The target is the large ribosomal subunit protein uL24 from Cytophaga hutchinsonii. The site lies mostly along its β-strands, where hydrophobic side chains sit among lysines and acidic residues, and the binder is a 123-residue nanobody.

Target sequence: MASNKQTKLHVRTGDNVIVISGDDKRKSGKVLSVDKENQKAIVEGINIVTKHNKPTANVPNGGIVKKEAPIHISKLMIADPKTGKATRIGRKEDKNGKMVRYAKQSGEVIK

Starting binder: EVQLLESGGGEVQPGGSLRLSCAASGFTFSNYIDSWYRQAPGKQREWVSVIADDGTIGYAESVKGRFTISRDNAKNTLYLQMSSLRAEDTAVYYCVRRPGLGGGGSYDDFDYWGQGTLVTVKP

This is the structural model for those sequences.
Amino acid sequence: MASNKQTKLHVRTGDNVIVISGDDKRKSGKVLSVDKENQKAIVEGINIVTKHNKPTANVPNGGIVKKEAPIHISKLMIADPKTGKATRIGRKEDKNGKMVRYAKQSGEVIK
Amino acid sequence: EVQLLESGGGEVQPGGSLRLSCAASGFTFSNYIDSWYRQAPGKQREWVSVIADDGTIGYAESVKGRFTISRDNAKNTLYLQMSSLRAEDTAVYYCVRRPGLGGGGSYDDFDYWGQGTLVTVKP
Repeated sequence: MASNKQTKLHVRTGDNVIVISGDDKRKSGKVLSVDKENQKAIVEGINIVTKHNKPTANVPNGGIVKKEAPIHISKLMIADPKTGKATRIGRKEDKNGKMVRYAKQSGEVIK
Repeated sequence: EVQLLESGGGEVQPGGSLRLSCAASGFTFSNYIDSWYRQAPGKQREWVSVIADDGTIGYAESVKGRFTISRDNAKNTLYLQMSSLRAEDTAVYYCVRRPGLGGGGSYDDFDYWGQGTLVTVKP
């Protein structure tokens, strides 16, 4: 496992993404977190697994819960903010000199 | 024991502001993905905002520019500053803490949910 990775990943927290392979293909969701080292993300509503929740003060009877498990970012593409379709991204400078991403399909900036 | 305790809910006029707090205690892991969710009566629960384990922040489109999430790690407290409130913001708001994804962590740990705090924006 590489220890010195400033890898620029195509997804960030808050992005709207579309799943392009696997069991959740064609579903979309918001990225909640990104693990840059392992190149995985949590995407709301995607890769749902079932867990048994132990009793706690907040859930005194426990229960069966469903939660998002990490999905590898290779299965994700950005949803184009204009068209809603999966898009590759590019990078460019904004008016303040900072690098921003844009959807190659539409040219729209991805916030 | 693990606890998340929300506070700061109440009634407010349209255009008003509220600050929600979520005090966390009893967690044994050190990196968190912290989120706010809300559920209006008769509606599905919806994501509002997240502050990820690396500090990056995301918002639902419906709240961008009006809500601000923040976290004070020294106080182990998550916040949601809400402004320009509208009637459609009326809901029970929940804080949610997930273990972080970064190096060495197990992702099999559970998500933890608070009990919720009611926000009512009068029509």

All structures and binding outcomes here are computed, not measured. Numbering runs sequentially along each chain, without an antibody scheme, and residues belong to the binder unless marked as the target's. Each variant is made from and compared with the baseline, the best design so far.

## Positions 33 and 101

Will Ile33 to Glu and Leu101 to Val let the binder engage the target more strongly? No, predicted binding is far weaker. Ile33 in CDR1 rests against target Ser33, while Leu101 in CDR3 covers a patch including target Val34, Ile42 and Pro70. The variant has no reliable placement, perhaps because it adds charge and removes hydrophobic surface in the same area.

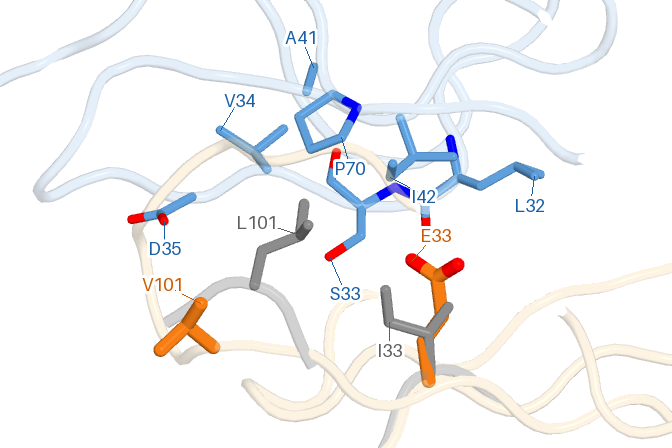
Ile33 to Glu and Leu101 to Val, laid onto the earlier pose near target Ser33 and Ile42, with old side chains gray, new ones orange and target residues blue. Dashes in these pictures mark polar contacts in a single prediction; the text goes by what most predictions agree on, which may be fewer bonds.

## Position 50

What's the predicted effect of Val50 to Ile on binding? Negative. Val50 in CDR2 sits against target Leu32, and with isoleucine the binding geometry becomes uncertain. The replacement adds only one carbon, which suggests there is little room to spare.

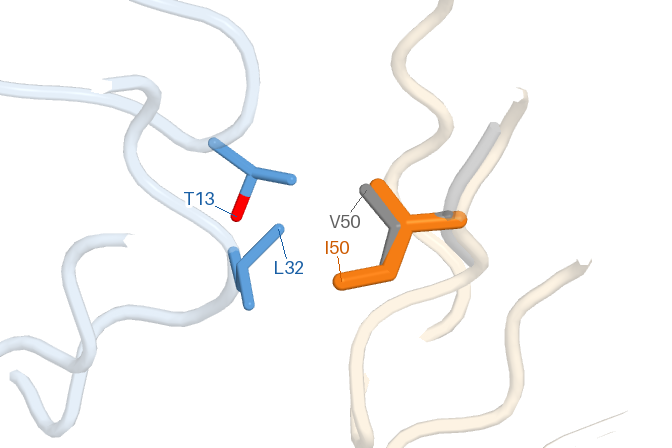
Val50 to Ile, laid onto the earlier pose beside target Thr13 and Leu32.

## Positions 50 and 110

True or false: Val50 to Leu with Phe110 to Leu makes a weaker binder. True, it is predicted to be weaker. Phe110 in CDR3 lies against target Lys51, Asn53 and Val65, and neither leucine can be placed with confidence. Crowding at target Leu32 or loss of the aromatic ring could be responsible.

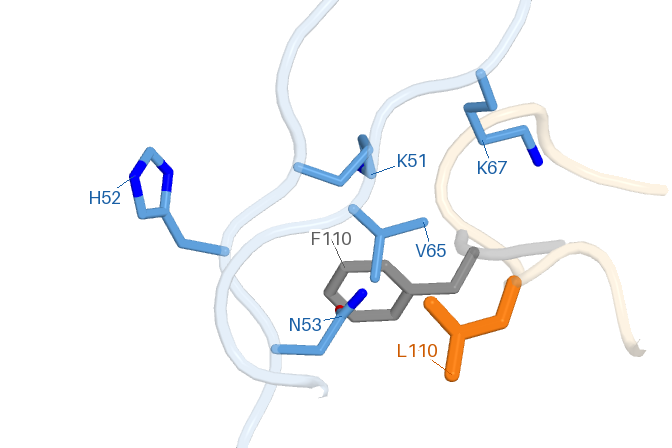
Phe110 to Leu near target Lys51, Asn53 and Val65.

## Positions 101 and 107

Do Leu101 to Val and Tyr107 to Asp make this a weaker binder? Yes, far weaker in the prediction. Tyr107 shares target Ile42 and Pro70 with Leu101 and hydrogen-bonds to the backbone of target Glu68. Shrinking both CDR3 side chains probably strips packing from this patch, and no convincing complex emerges.

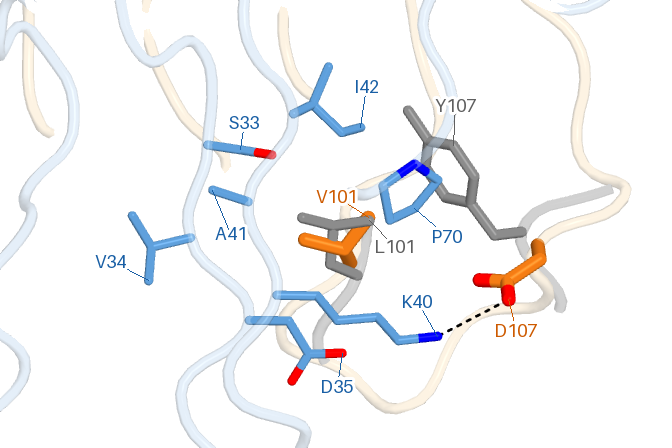
Leu101 to Val and Tyr107 to Asp near target Val34, Ile42 and Pro70.

## Position 101

Does Leu101 to Ile leave affinity intact? No, predicted affinity actually increases. Isoleucine keeps target Ser33, Asp35 and Ile42, and trades target Val34 and Pro70 for Ala41. Nearby, Tyr107 gains a backbone hydrogen bond to target Lys67, and Asp108 a salt bridge to target Lys51. A different shape at the same size may seat the loop better. This variant becomes the baseline.

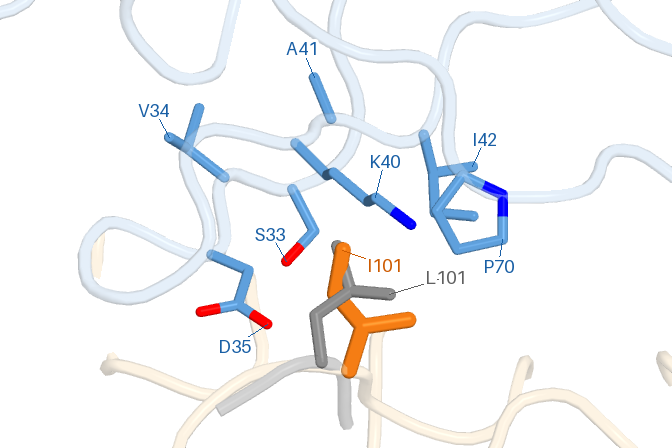
Leu101 to Ile among target Ser33, Asp35, Ala41 and Ile42.

## Positions 54 and 109

Do Asp54 to Asn and Asp109 to Glu weaken the interaction? Yes, the modelled interaction weakens. Position 54 in CDR2 only grazes the target either way, and Glu109 keeps the backbone hydrogen bond to target Lys67. Elsewhere, Val50 parts from target Leu32 and Ala52 from target Thr13, losses that the local contacts don't explain.

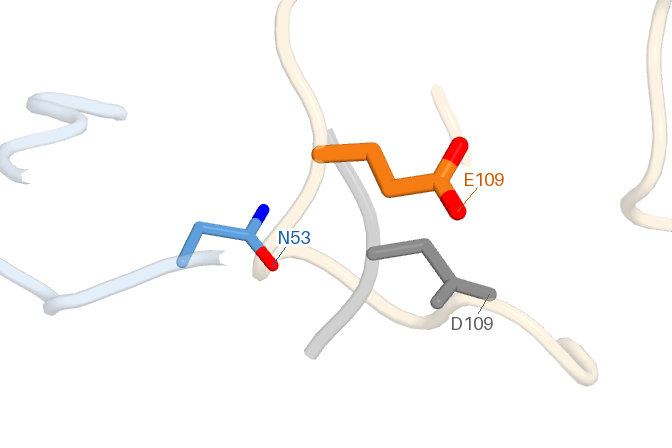
Asp109 to Glu with target Asn53.

## Positions 99 and 107

Will Pro99 to Tyr and Tyr107 to Arg strengthen the binder's hold? No, it is expected to hold much less strongly. Pro99 only brushes target Lys67, while Tyr107 leans on target Ala69 and Pro70. The variant's position is unresolved. Losing proline may loosen CDR3, and arginine may be unwelcome near the target's lysines.

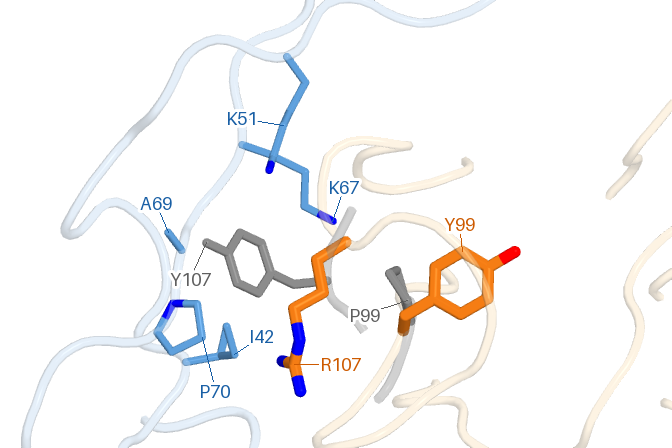
Pro99 to Tyr and Tyr107 to Arg, laid onto the earlier pose near target Lys67, Ala69 and Pro70.

## Positions 110 and 111

What's the computed effect of Phe110 to Tyr and Asp111 to Asn on binding? Positive. Tyr110 keeps its ring against target Asn53 and Val65, adds a hydrogen bond to that asparagine and reaches target Val59. Asp111 forms a salt bridge with target Lys67 but sits close to the negative target Glu68. Neutral Asn111 gives up the bridge and hydrogen-bonds to that glutamate, plausibly relieving repulsion. Either replacement could drive the gain, and both enter the baseline.

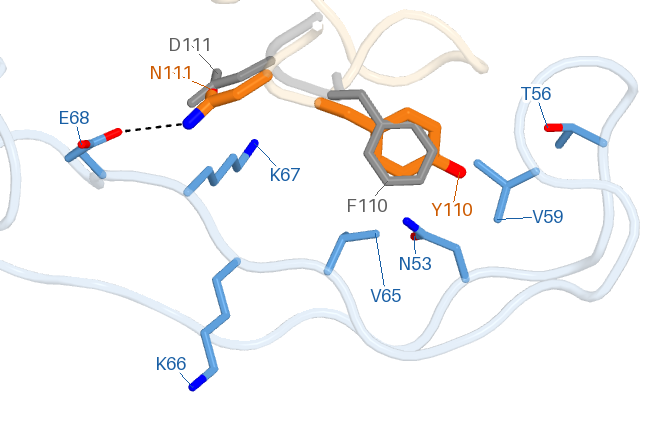
Phe110 to Tyr and Asp111 to Asn near target Asn53, Val65, Lys67 and Glu68.

## Positions 98 and 109

True or false: Arg98 to Asn with Asp109 to Glu weakens binding. True, predicted binding falls sharply. Arg98 in CDR3 lies along target Leu32 and pairs with target Glu68, while Asp109 forms salt bridges with target Lys51 and Lys67. The new contacts are uncertain, but asparagine lacks both arginine's reach and its charge, a likely part of the loss.

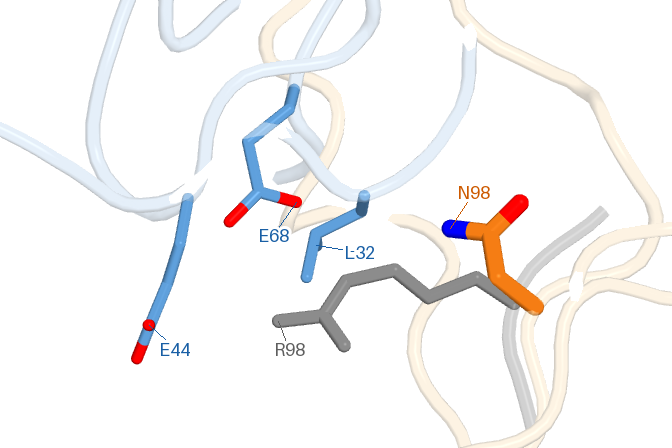
Arg98 to Asn, laid onto the earlier pose near target Leu32, Glu44 and Glu68.

## Positions 109 and 110

Do Asp109 to Tyr and Tyr110 to Trp make a weaker binder? No, the prediction is a stronger one. Tyr109 swaps the salt bridges for packing against target Lys67 and Glu68, and hydrogen-bonds to the latter as Asn111 lets go of both. Trp110 leaves tyrosine's partners for target Ile48 and Lys66, and Ser106 picks up a hydrogen bond to target Asn53. The added aromatic surface may outweigh the lost charge pairs. Both replacements are carried forward.

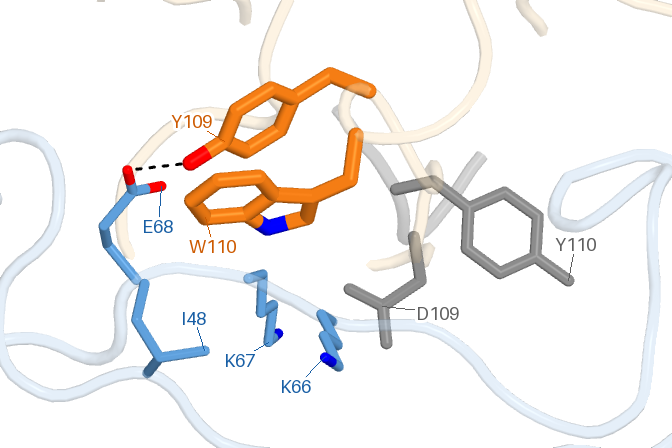
Asp109 to Tyr and Tyr110 to Trp near target Ile48, Lys66 and Glu68, with the old binder laid onto the new pose.

## Positions 33 and 109

Do Ile33 to Met and Tyr109 to Arg leave affinity intact? No, computed affinity drops. Methionine meets target Leu32, Ser33 and Ile42 just as isoleucine does, but Arg109 offers only a backbone hydrogen bond to target Lys67. The binder shifts, separating Ser106 from target Asn53 and Trp110 from target Ile48. Positive charge beside the target's lysines may contribute.

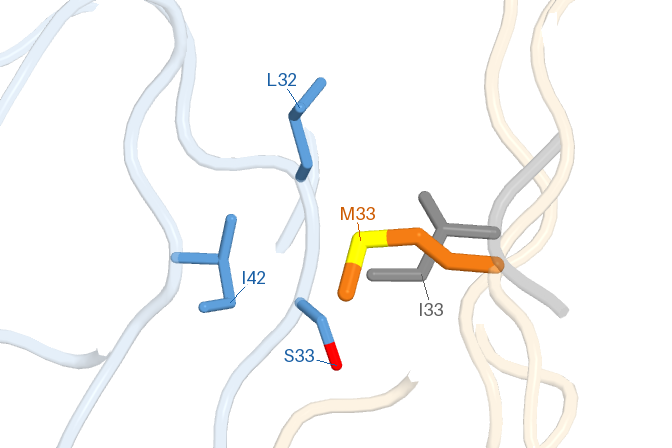
Ile33 to Met against target Leu32, Ser33 and Ile42.

## Positions 28 and 50

Do Thr28 to Val and Val50 to Ile weaken the interaction? Yes, the predicted interaction weakens greatly. Thr28 in CDR1 hardly reaches target Asn58, whereas Val50 touches target Leu32. No dependable arrangement emerges. Ile50 is the likelier cause, since it is also unfavorable alone, though Val28 may add to the loss.

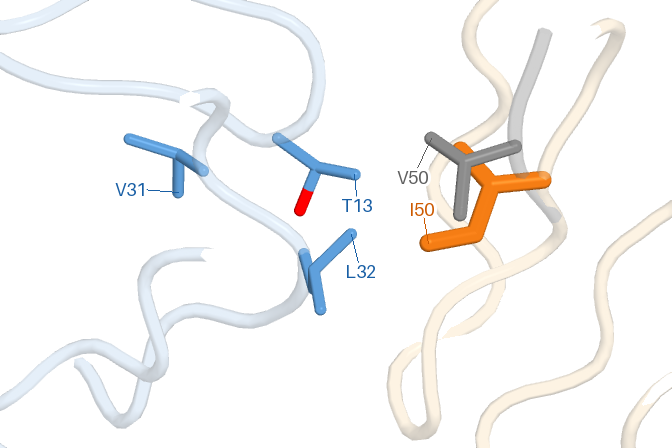
Val50 to Ile near target Thr13, Val31 and Leu32.

## Positions 33 and 106

Will Ile33 to Ser and Ser106 to Met let the binder engage more strongly? No, less strongly, as modelled. Ser33 hydrogen-bonds to the backbone of target Leu32 but loses isoleucine's packing against target Ser33 and Ile42. Met106 cannot keep serine's hydrogen bond to target Asn53. The new polar contact apparently doesn't repay these losses.

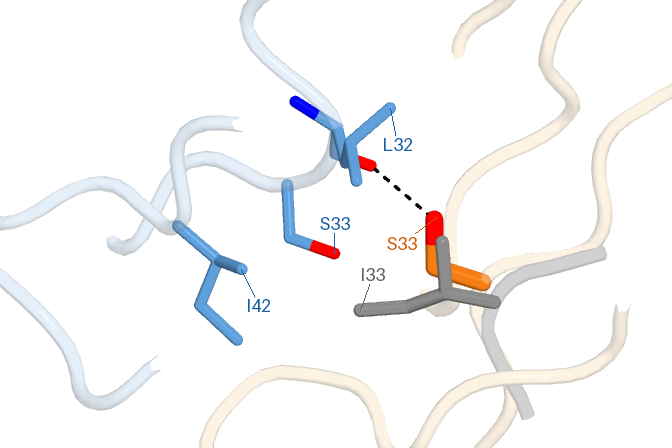
Ile33 to Ser beside target Leu32, Ser33 and Ile42.

## Positions 107 and 109

What's the expected effect of Tyr107 to His and Tyr109 to Gly on binding? Positive. Position 107 is peripheral both before and after. Gly109 trades tyrosine's contacts for a backbone hydrogen bond to target Lys67, and the binder shifts: Ile101 gains target Ala41 and Pro70 while leaving target Ser33, and Trp110 exchanges target Ile48 for Val49. Glycine's flexibility may let these hydrophobic residues settle better, although its effect isn't isolated. The pair joins the baseline.

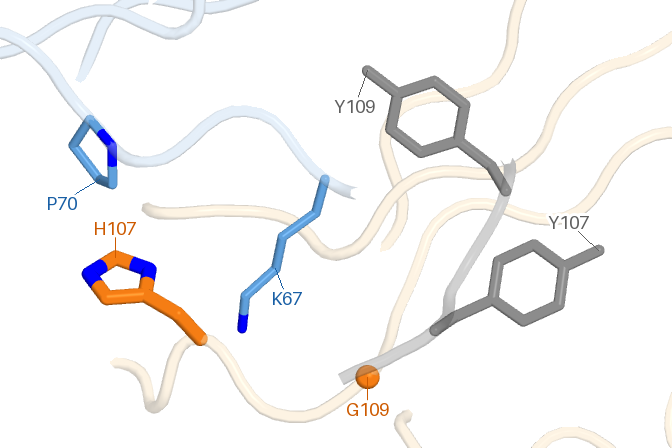
Tyr107 to His and Tyr109 to Gly near target Lys67 and Pro70, with the old binder laid onto the new pose.

## Position 102

True or false: Gly102 to Asn makes a weaker binder. False; predicted binding barely shifts. Gly102 in CDR3 has no lasting target contact, while asparagine hydrogen-bonds to target Ser33 and the backbone of target Val34. Those bonds may merely replace bonds to water. The baseline keeps glycine.

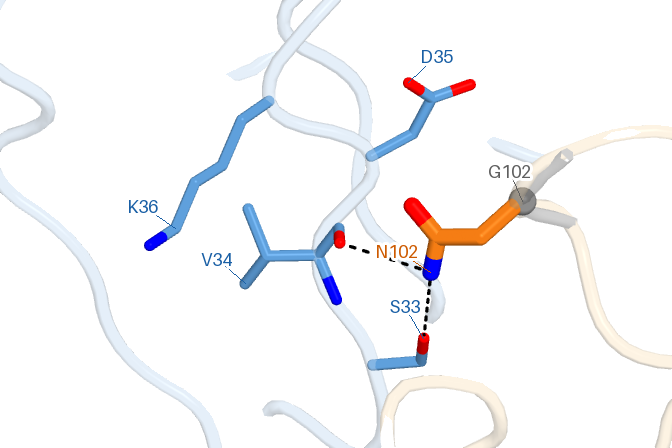
Gly102 to Asn beside target Ser33 and Val34.

## Positions 33 and 110

Do Ile33 to Tyr and Trp110 to Asn make this a weaker binder? Yes, it is predicted to be much weaker. Ile33 fits against target Leu32, Ser33 and Ile42, and Trp110 now spans target Val49, Lys51 and Val65 through Lys67. The variant finds no clear seat. Tyrosine may crowd the first patch, and asparagine is probably too small and polar to cover the second.

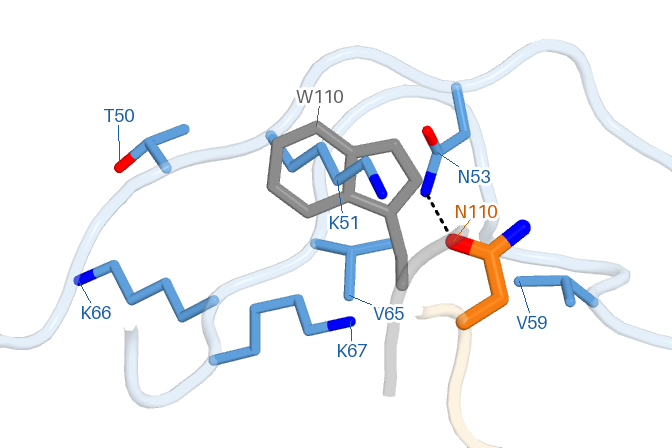
Trp110 to Asn near target Lys51, Val65, Lys66 and Lys67.

## Position 54

Does Asp54 to Asn leave affinity intact? Yes, predicted affinity is about the same. Both side chains only skim target Val34, so the charge here seems unimportant, and the baseline stays. This hints that Glu109 explains the earlier loss when the two are paired, though that baseline is different.

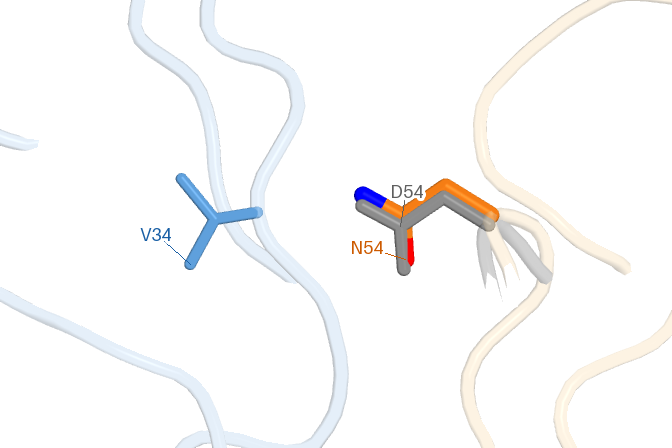
Asp54 to Asn beside target Val34.

## Positions 101 and 111

Do Ile101 to Thr and Asn111 to Asp weaken the interaction? Yes, the computed interaction weakens severely. Ile101 covers the hydrophobic patch around target Ile42, and Asn111 hydrogen-bonds to target Glu68 and the backbone of target Lys66. The variant cannot be placed reliably. Threonine probably covers the patch less well, while aspartate would restore a negative charge beside the glutamate.

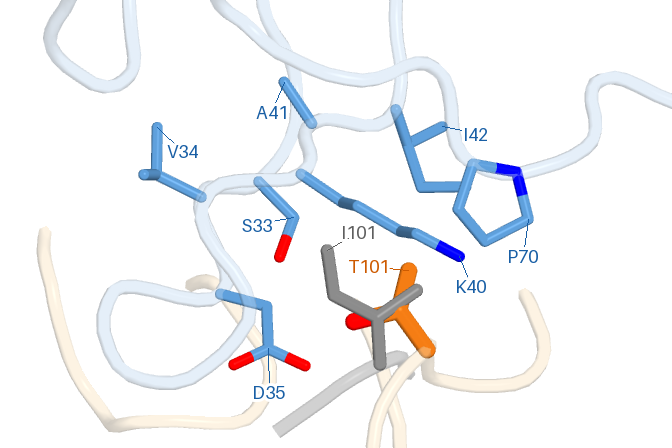
Ile101 to Thr among target Val34, Ala41, Ile42 and Pro70.

## Positions 102 and 109

Will Gly102 to Tyr and Gly109 to Asp let the binder engage more strongly? No, it is predicted to engage about as strongly. Where glycine has no steady partner, Tyr102 hydrogen-bonds to target Asp35 and Asn38, and Asp109 retains the backbone bond to target Lys67. Glu61 gains a salt bridge to target Lys111, while Ile101 loses target Ala41. Gains and losses may cancel, and neither replacement is kept.

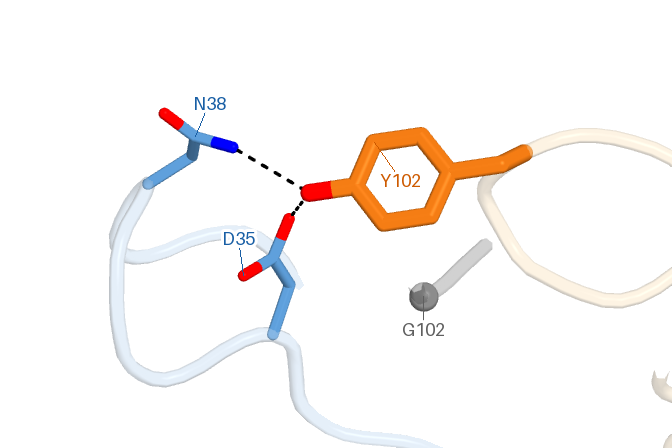
Gly102 to Tyr near target Asp35 and Asn38, with the old binder laid onto the new pose.

## What this target wants

The best design combines Leu101 to Ile, Tyr107 to His, Asp109 to Gly, Phe110 to Trp and Asp111 to Asn, all in CDR3. It is predicted to bind far better than the starting nanobody, with a confidently modelled interface.

Its sequence: EVQLLESGGGEVQPGGSLRLSCAASGFTFSNYIDSWYRQAPGKQREWVSVIADDGTIGYAESVKGRFTISRDNAKNTLYLQMSSLRAEDTAVYYCVRRPGIGGGGSHDGWNYWGQGTLVTVKP

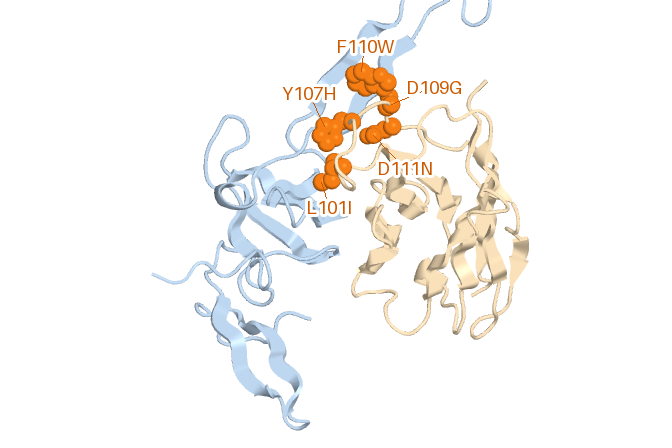
The final complex, with the target pale blue, the binder pale orange and side chains that differ from the start as orange spheres.

The predictions favor medium-sized aliphatic side chains against the patch around target Leu32 and Ile42: Ile33, Val50 and Ile101. Shape matters here, since single replacements prefer isoleucine to leucine at 101 and valine to isoleucine at 50. Around them, framework Tyr37 and Trp47 meet target Glu44 and Lys30 respectively, and Asp53 hydrogen-bonds to target Ser33.

Along target Val65 to Glu68, the predictions favor a large aromatic at 110, a neutral hydrogen-bonding side chain at 111 and Arg98 to pair with the glutamate. Position 109 can contribute through its backbone alone. These preferences come from paired replacements, so each is less certain.

The same predictions argue against enlarging Val50, shrinking 101 or 110, and placing like charges together, as with aspartate at 111 or arginine at 109. Extra hydrogen bonds from 102 and removal of the charge at 54 bring no clear predicted benefit.